# Side-chain swaps in a nanobody against a DUF7344 protein

The target is a DUF7344 domain-containing protein from Halobacteria.

Target sequence: MSEVFKLLSHHRRRVALKYLATQAGATPVSDVADQIALLEGEHTRDRYERICTSLVHAHLPILADAGAIGYDHDREVVELRDQRTDILQYLDH

Starting nanobody, numbered sequentially along the chain: QVQLQESGGGLVQPGGSLRLSCAASGTIVENSSMGWYRQAPGKERELVASISRSGRTSYAESVEGRFTISRDNVKNTLYLQMNSLKPEDTAMYYCRDGFRGSWGQGTQVTVSS

Structure prediction before any mutation:
Amino acid sequence: MSEVFKLLSHHRRRVALKYLATQAGATPVSDVADQIALLEGEHTRDRYERICTSLVHAHLPILADAGAIGYDHDREVVELRDQRTDILQYLDH
Amino acid sequence: QVQLQESGGGLVQPGGSLRLSCAASGTIVENSSMGWYRQAPGKERELVASISRSGRTSYAESVEGRFTISRDNVKNTLYLQMNSLKPEDTAMYYCRDGFRGSWGQGTQVTVSS
């Protein structure tokens, strides 16, 4: 199974990458979380906090380890990296 | 409590333009994440445009380049400028804000020759 398909197996990772592909420069983690919440269609404080927790502890580290993003935990920003542009062709699935 | 009222819909020919408004009463829309959604008959509601708390915008692929989301913090109003309208843009359009909100009644956009 392709590494790309494993990276894109989670909805929130797909949304994060698609969103970052439309943004310039370092993007706040909170903006990524906001986009995920808007797409999931429910904005509760509890849901937003769960989205943030999953981004910080799972999804962003997974994407960073694969080279798809740069993740600055201390500044709480992320940025798409162009060495994994192969991933972007699959985001509309 | 924040209350949102959508307006600006109507009947328009293909290629035409409309500007939707979402007037907020109560709190300020500034520094809120907000979105415009649409729902065609028999389909699920979909997010078509968003603006983040920091002002970053994002669009569904089907509307990118044609729609522009913006907000006016003085008037406490969110906008959706829709250009180059197509029949497939026909839907009820809704706005939503913040961490929680009820769906409003929406505003109908109909694109027909």

All structures and binding outcomes here are computed predictions, with no measured affinities behind them.

## Trial 1: S52L+R96L

The sequence containing S52L+R96L is predicted to bind more tightly than the starting design, our first reference. In the binder's CDR2 loop, S52 hydrogen-bonds to target D31. Leucine gives up that bond but lies against target Y19, D31 and D34. In CDR3, R96 donates a hydrogen bond to the backbone of target G41, which L96 only grazes.

Elsewhere, binder S33 gains a hydrogen bond to target D34, and binder F99 bonds backbone to backbone with target H43. Broader packing may outweigh the lost bonds, though neither swap can be credited alone. Both carry forward into the new reference.

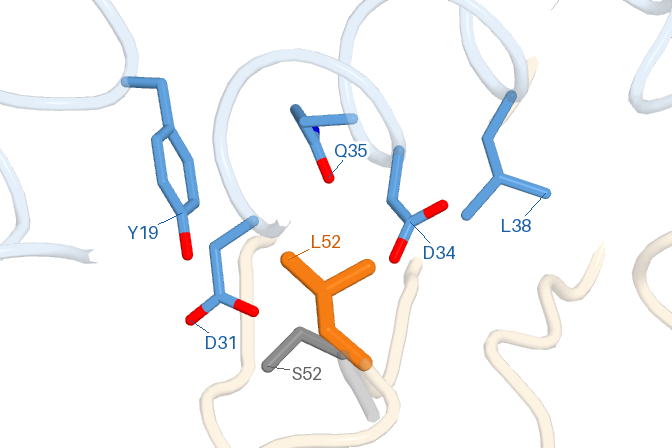
S52L beside target Y19, D31 and D34, with the old side chain gray, the new one orange and target residues blue. Throughout, dashed lines are the polar contacts of just the one model drawn; the description keeps to bonds found in a majority of the models.

## Trial 2: G98F

For G98F, the computed call is better binding than the reference. Lacking a side chain, binder G98 only brushes target H43, whereas the phenylalanine ring settles against target A37, E42, H43 and Y48. Binder F99 loses its contacts with H43, and the backbone of binder G101 bonds to that histidine instead.

The gain belongs to this single swap, probably because the ring covers surface that glycine leaves open. F98 joins the reference.

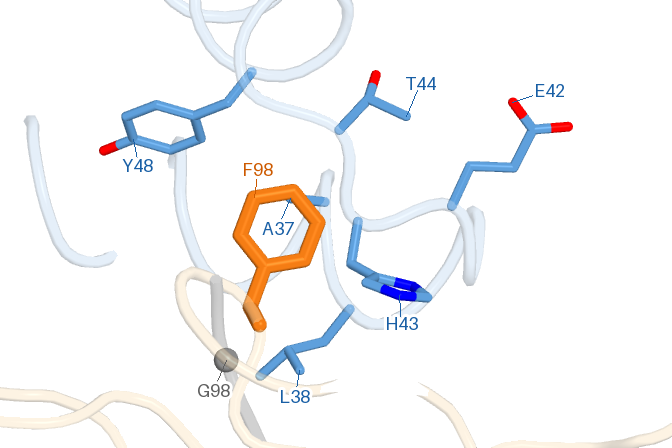
G98F among target A37, E42, H43 and Y48.

## Trial 3: M34W+R56Y+L96N

The M34W+R56Y+L96N variant's predicted binding falls far below that of the reference. Binder R56 forms a salt bridge with target D31 and hydrogen-bonds to target Q23, T27 and the A26 backbone, while binder M34 and L96 make only glancing contact.

Tyrosine lacks arginine's charge and has fewer hydrogen-bond donors, making R56Y a plausible cause, although a bulky W34 could also strain the nanobody's core. The variant cannot be placed reliably on the target, so its contacts are unknown. The reference stands.

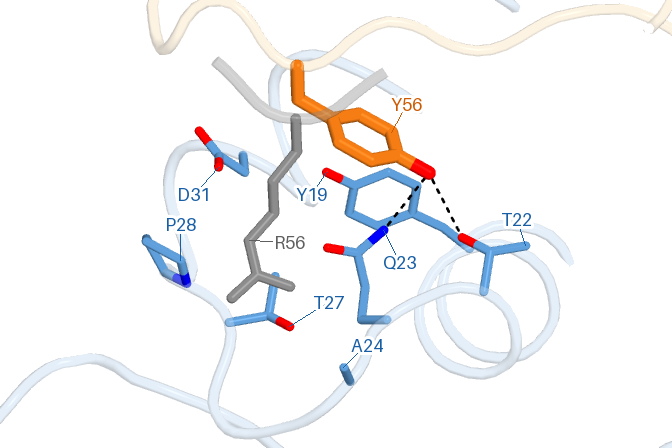
R56Y near target Q23, T27 and D31.

## Trial 4: L52P+S54N

If L52P+S54N goes ahead, the reference is expected to remain by far the better binder. Binder L52 rests on target Y19, D31 and D34, and binder S54 hydrogen-bonds to D31. Proline may distort the CDR2 backbone, and asparagine may be too long to reproduce serine's bond. No dependable complex emerges to separate these ideas, and both swaps are dropped.

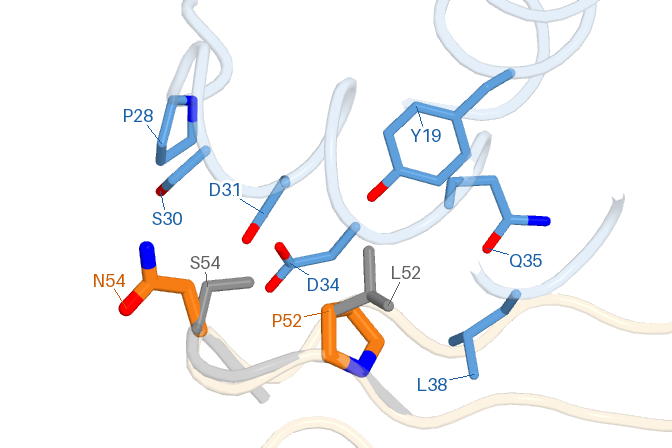
L52P+S54N laid onto the earlier design's pose, near target Y19, D31 and D34.

## Trial 5: R53Y

In this binder, R53Y sharply reduces predicted binding. The reference's R53 makes a salt bridge with target D34 and a hydrogen bond to target Y48. Tyrosine can hydrogen-bond, but it offers no positive charge to the aspartate, which may be why the variant finds no convincing position on the target. R53 stays.

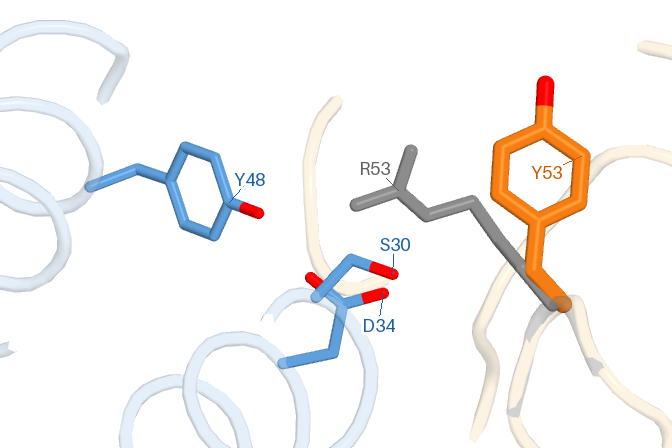
R53Y overlaid on the earlier design's pose, with target S30, D34 and Y48.

## Trial 6: R53D

The sequence containing R53D is predicted to bind far more loosely than the reference. Aspartate is probably too short to reach target Y48, and it would face target D34 with a like charge where arginine supplies an opposite one. The variant's placement is uncertain, so repulsion is an inference, but both single swaps here point to a need for arginine's charge and reach. The reference is kept.

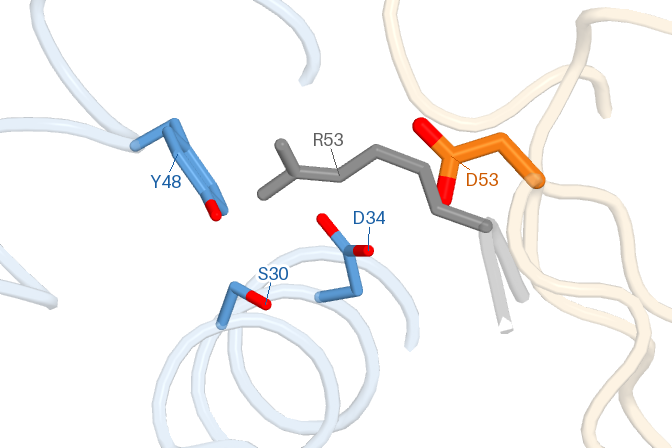
R53D near target S30, D34 and Y48.

## Trial 7: G35A+S54N+S102L

For G35A+S54N+S102L, the predicted verdict is much worse binding. In the reference, binder G35 skims target L38 and binder S102 skims target H43, while S54 has its hydrogen bond to target D31.

S54N again appears in a variant with no trustworthy binding geometry, but again it has company. Even the methyl group added at binder position 35 could crowd L38. None of these swaps is retained.

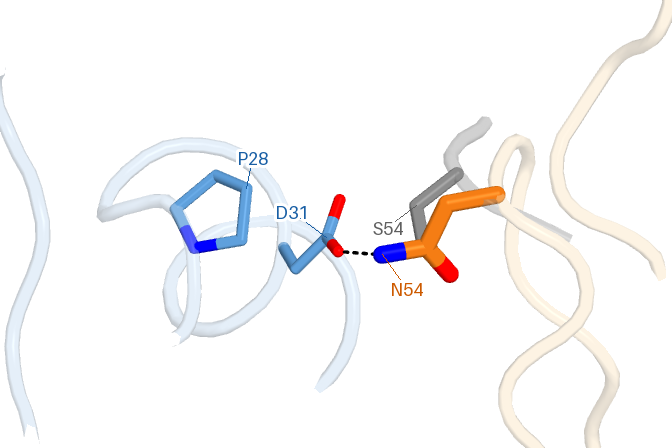
S54N beside target P28 and D31.

## Trial 8: S102P

The S102P variant's modelled binding roughly parallels the reference. Binder S102 makes marginal contact with target H43, and proline makes no lasting contact at all. Binder L52 picks up packing against target Q35, and binder R56 against target Q23, without a clear benefit. The serine seems to contribute little, and the reference is unchanged.

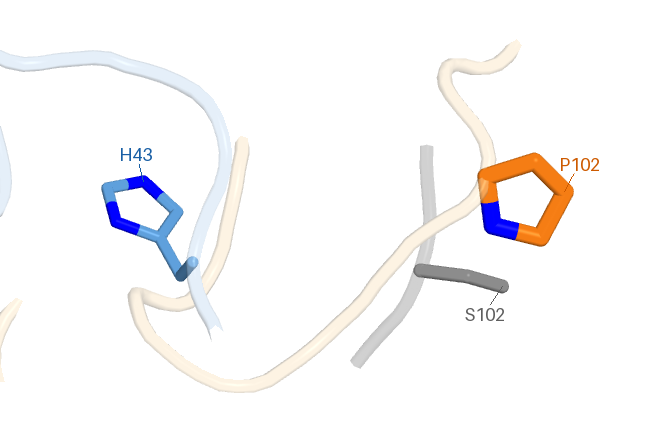
S102P with target H43.

## Trial 9: S50K+S58N+S102K

If S50K+S58N+S102K is made, the reference is predicted to be much the stronger binder. Binder S50 hydrogen-bonds to target Q35, and binder S58 sits against target Y19. A long, charged lysine may not fit where S50 does, and asparagine could disturb the contact with the ring.

The tolerance for proline at binder position 102 makes the CDR2 swaps likelier causes, although lysine there is not cleared. The variant has no reliable docked arrangement and is set aside.

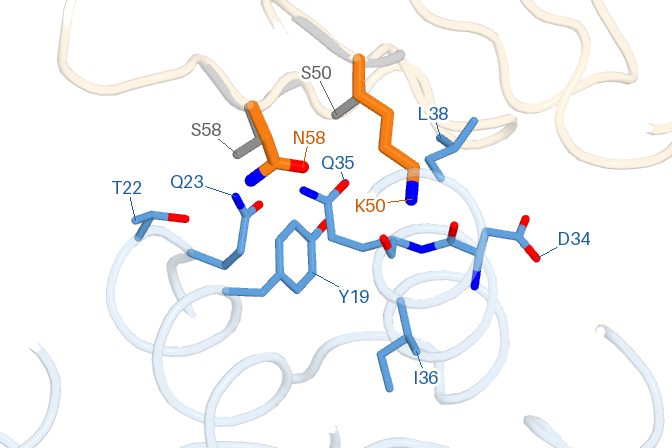
S50K+S58N laid onto the earlier design's pose, near target Y19, Q23 and Q35.

## Trial 10: L52D+R53K

In this nanobody, L52D+R53K greatly weakens computed binding. Aspartate would put a negative charge where binder L52 lies against the target's acidic D31 and D34. Lysine keeps the charge of binder R53 but may not engage target D34 and Y48 together as arginine's broad tip does. The new contacts cannot be resolved, and the pair does not show whether lysine alone would serve. Neither swap is kept.

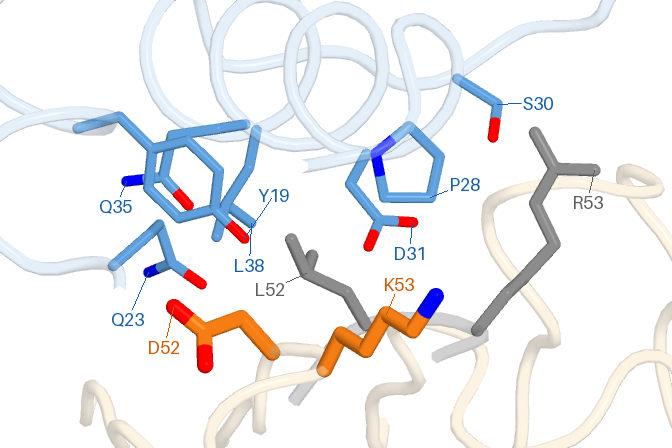
L52D+R53K near target Y19, S30 and D31.

## Trial 11: R53P+F98Q

The sequence containing R53P+F98Q is expected to hold the target far more loosely. Proline cannot make binder R53's links to target D34 and Y48, and glutamine replaces the ring of binder F98, which covers target A37, E42, H43 and Y48, with a flexible polar group. Both loops probably suffer, though no credible complex shows how. The reference holds.

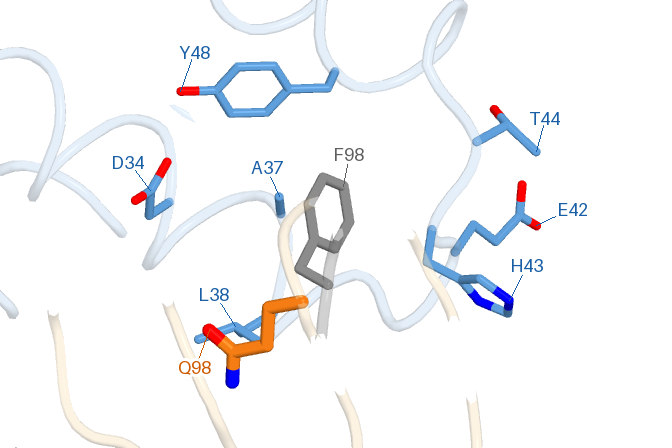
F98Q overlaid on the earlier design's pose, among target A37, H43 and Y48.

## Trial 12: I28D+L96R+F99I

For I28D+L96R+F99I, the computed call is better binding. Binder position 96 returns to arginine, which now lies against target H43, a residue that leucine hardly reaches. Binder F99 contacts target D34 and Y48, whereas the smaller I99 contacts target R45 and Y48. Binder position 28 has no persistent contact before or after, so contacts do not explain any effect of I28D.

The rest of CDR3 adjusts. Binder F98 trades target E42 and H43 for D34 and L38, and the backbone hydrogen bond to H43 passes from binder G101 to D97. The loop may fit better as a whole, but no swap is isolated. All three enter the reference.

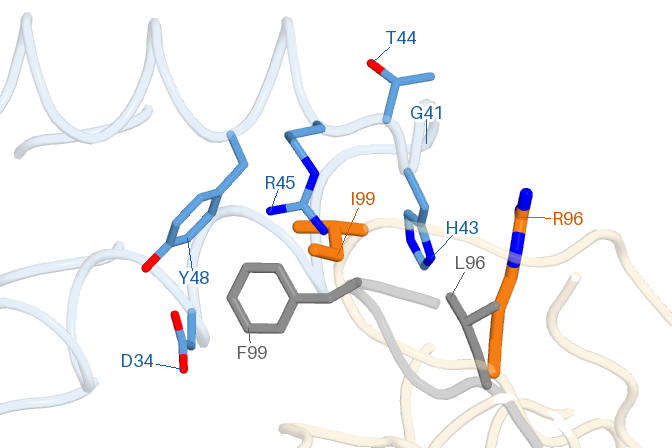
L96R+F99I near target H43, R45 and Y48.

## Trial 13: S58N+I99F+R100S

The S58N+I99F+R100S variant heavily underperforms the new reference in predicted binding. Binder R100 lies close to target R45, so serine should relieve a repulsion, yet any benefit is hidden here. Asparagine may upset binder S58's contact with target Y19. Phenylalanine, acceptable at position 99 earlier, might fit the rearranged loop less well than I99 does against target R45 and Y48. Without a settled structure the cause stays open, and the swaps are discarded.

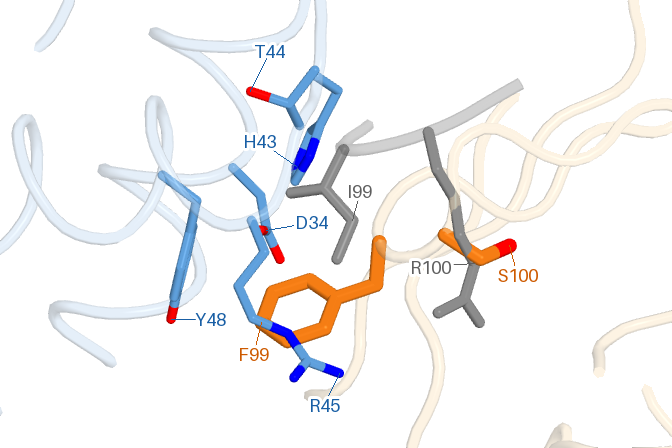
I99F+R100S beside target D34, R45 and Y48.

## Trial 14: L52F

If L52F goes ahead, the reference is expected to bind far better than the variant. Binder L52 now nestles against target Y19 and D31. Phenylalanine is also hydrophobic, but its larger, rigid ring may not fit the space, and the variant cannot be positioned with confidence. L52 remains.

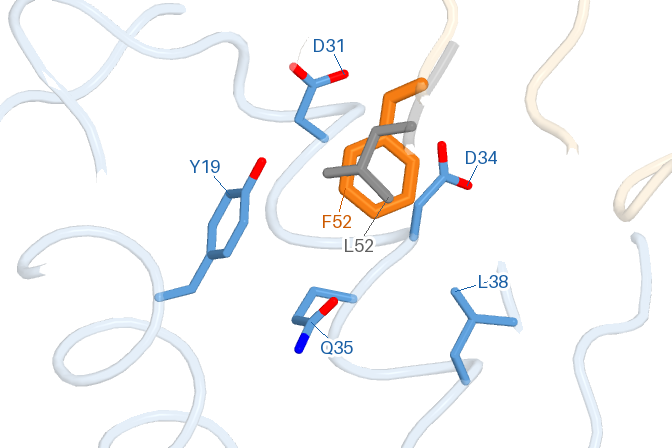
L52F among target Y19, D31 and Q35.

## Trial 15: S33D+F98H+I99R

In this binder, S33D+F98H+I99R severely reduces modelled binding. Binder S33 hydrogen-bonds to target D34, which aspartate would tend to repel. Arginine in place of binder I99 risks similar repulsion from target R45, and histidine is a more polar partner than F98 for target A37 and L38. Any of these could contribute, since the variant's contacts are undetermined. The reference stays.

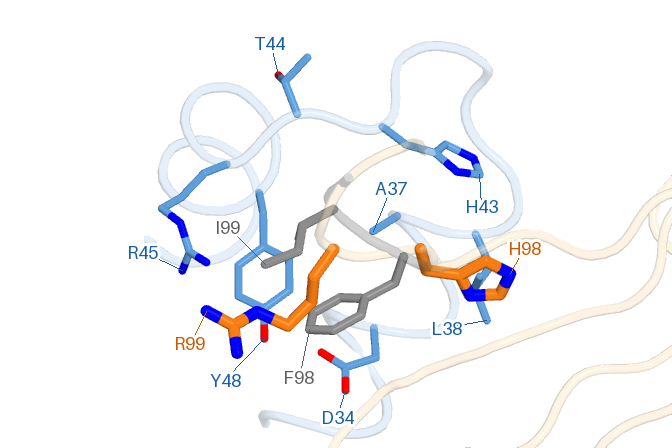
F98H+I99R laid onto the earlier design's pose, near target A37, L38, R45 and Y48.

## Trial 16: R53Y+S54T

The sequence containing R53Y+S54T is predicted to bind much less tightly, with no well-defined complex. It gives up binder R53's salt bridge to target D34, while threonine retains the hydroxyl that binder S54 offers target D31. R53Y alone is very damaging in trial 5, so this result says little about threonine. Both swaps are left behind.

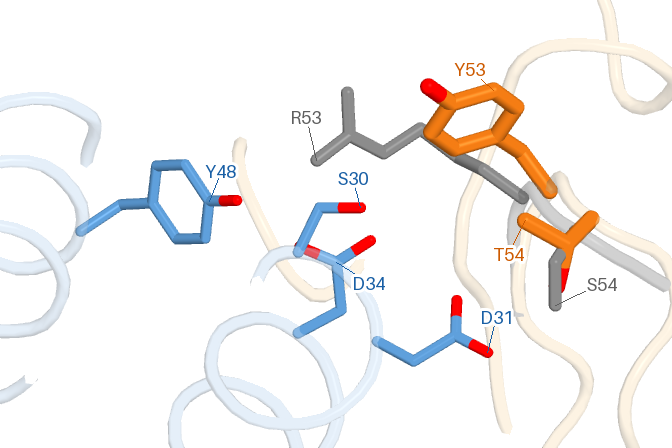
R53Y+S54T overlaid on the earlier design's pose, with target D31, D34 and Y48.

## Trial 17: S33V+R56M+R96Q

For S33V+R56M+R96Q, the predicted verdict is far worse binding. Valine cannot make binder S33's hydrogen bond to target D34, and methionine cannot reproduce binder R56's polar network around target Q23, T27 and D31. Glutamine also shortens the side chain that rests on target H43. Lost polar contacts are a reasonable explanation, though no reliable structure confirms it. The reference is retained.

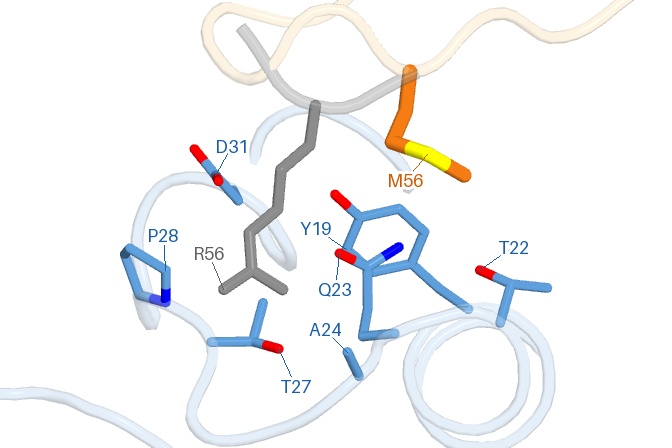
R56M near target Q23, T27 and D31.

## Trial 18: R53Q+S58K

The R53Q+S58K variant's computed binding trails the reference by a wide margin. Glutamine can hydrogen-bond but cannot replace binder R53's salt bridge to target D34, and lysine may be too long where binder S58 meets target Y19. How the variant would sit is unclear, and neither swap is adopted.

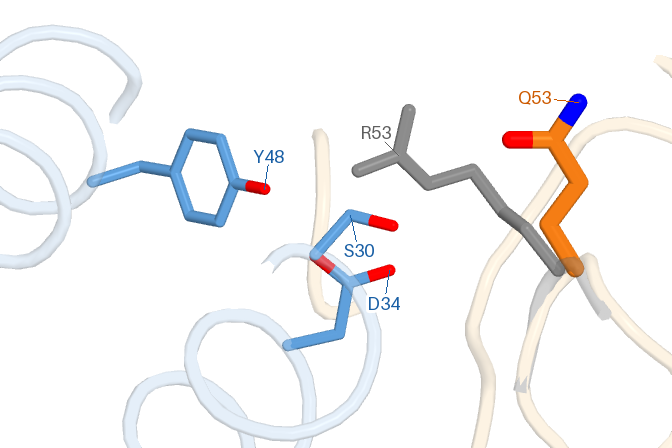
R53Q laid onto the earlier design's pose, beside target S30, D34 and Y48.

## The design with I28D+S52L+G98F+F99I

The best design overall comes from trial 12. It is predicted to bind far better than the start, with a confidently modelled interface. Position 96 is back to its original arginine.

Final sequence: QVQLQESGGGLVQPGGSLRLSCAASGTDVENSSMGWYRQAPGKERELVASILRSGRTSYAESVEGRFTISRDNVKNTLYLQMNSLKPEDTAMYYCRDFIRGSWGQGTQVTVSS

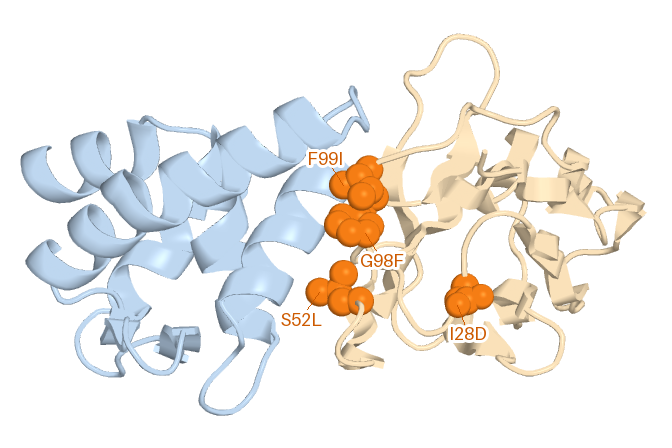
The whole final complex, with the target pale blue, the binder pale orange and the side chains that differ from the start as orange spheres.

## What this target wants from a binder

The predictions favor positive charges and hydrogen-bond donors facing the target's helical D31 and D34. Binder R53 has the clearest support, from single swaps. R56 and the small serines at 33, 50, 54 and 58 also hold contacts worth keeping, though they are tested only in combinations. Binder framework residues Y37 and L47 meet target L38 and L39 and remain untested.

For packing, the predictions favor a medium-sized hydrophobe, leucine, at binder position 52 and a phenylalanine ring at 98, accompanied by R96 and I99 against target H43, R45 and Y48. They argue against replacing R53 or enlarging L52 to phenylalanine and, more tentatively, against prolines in CDR2 or acidic side chains facing target D31 and D34.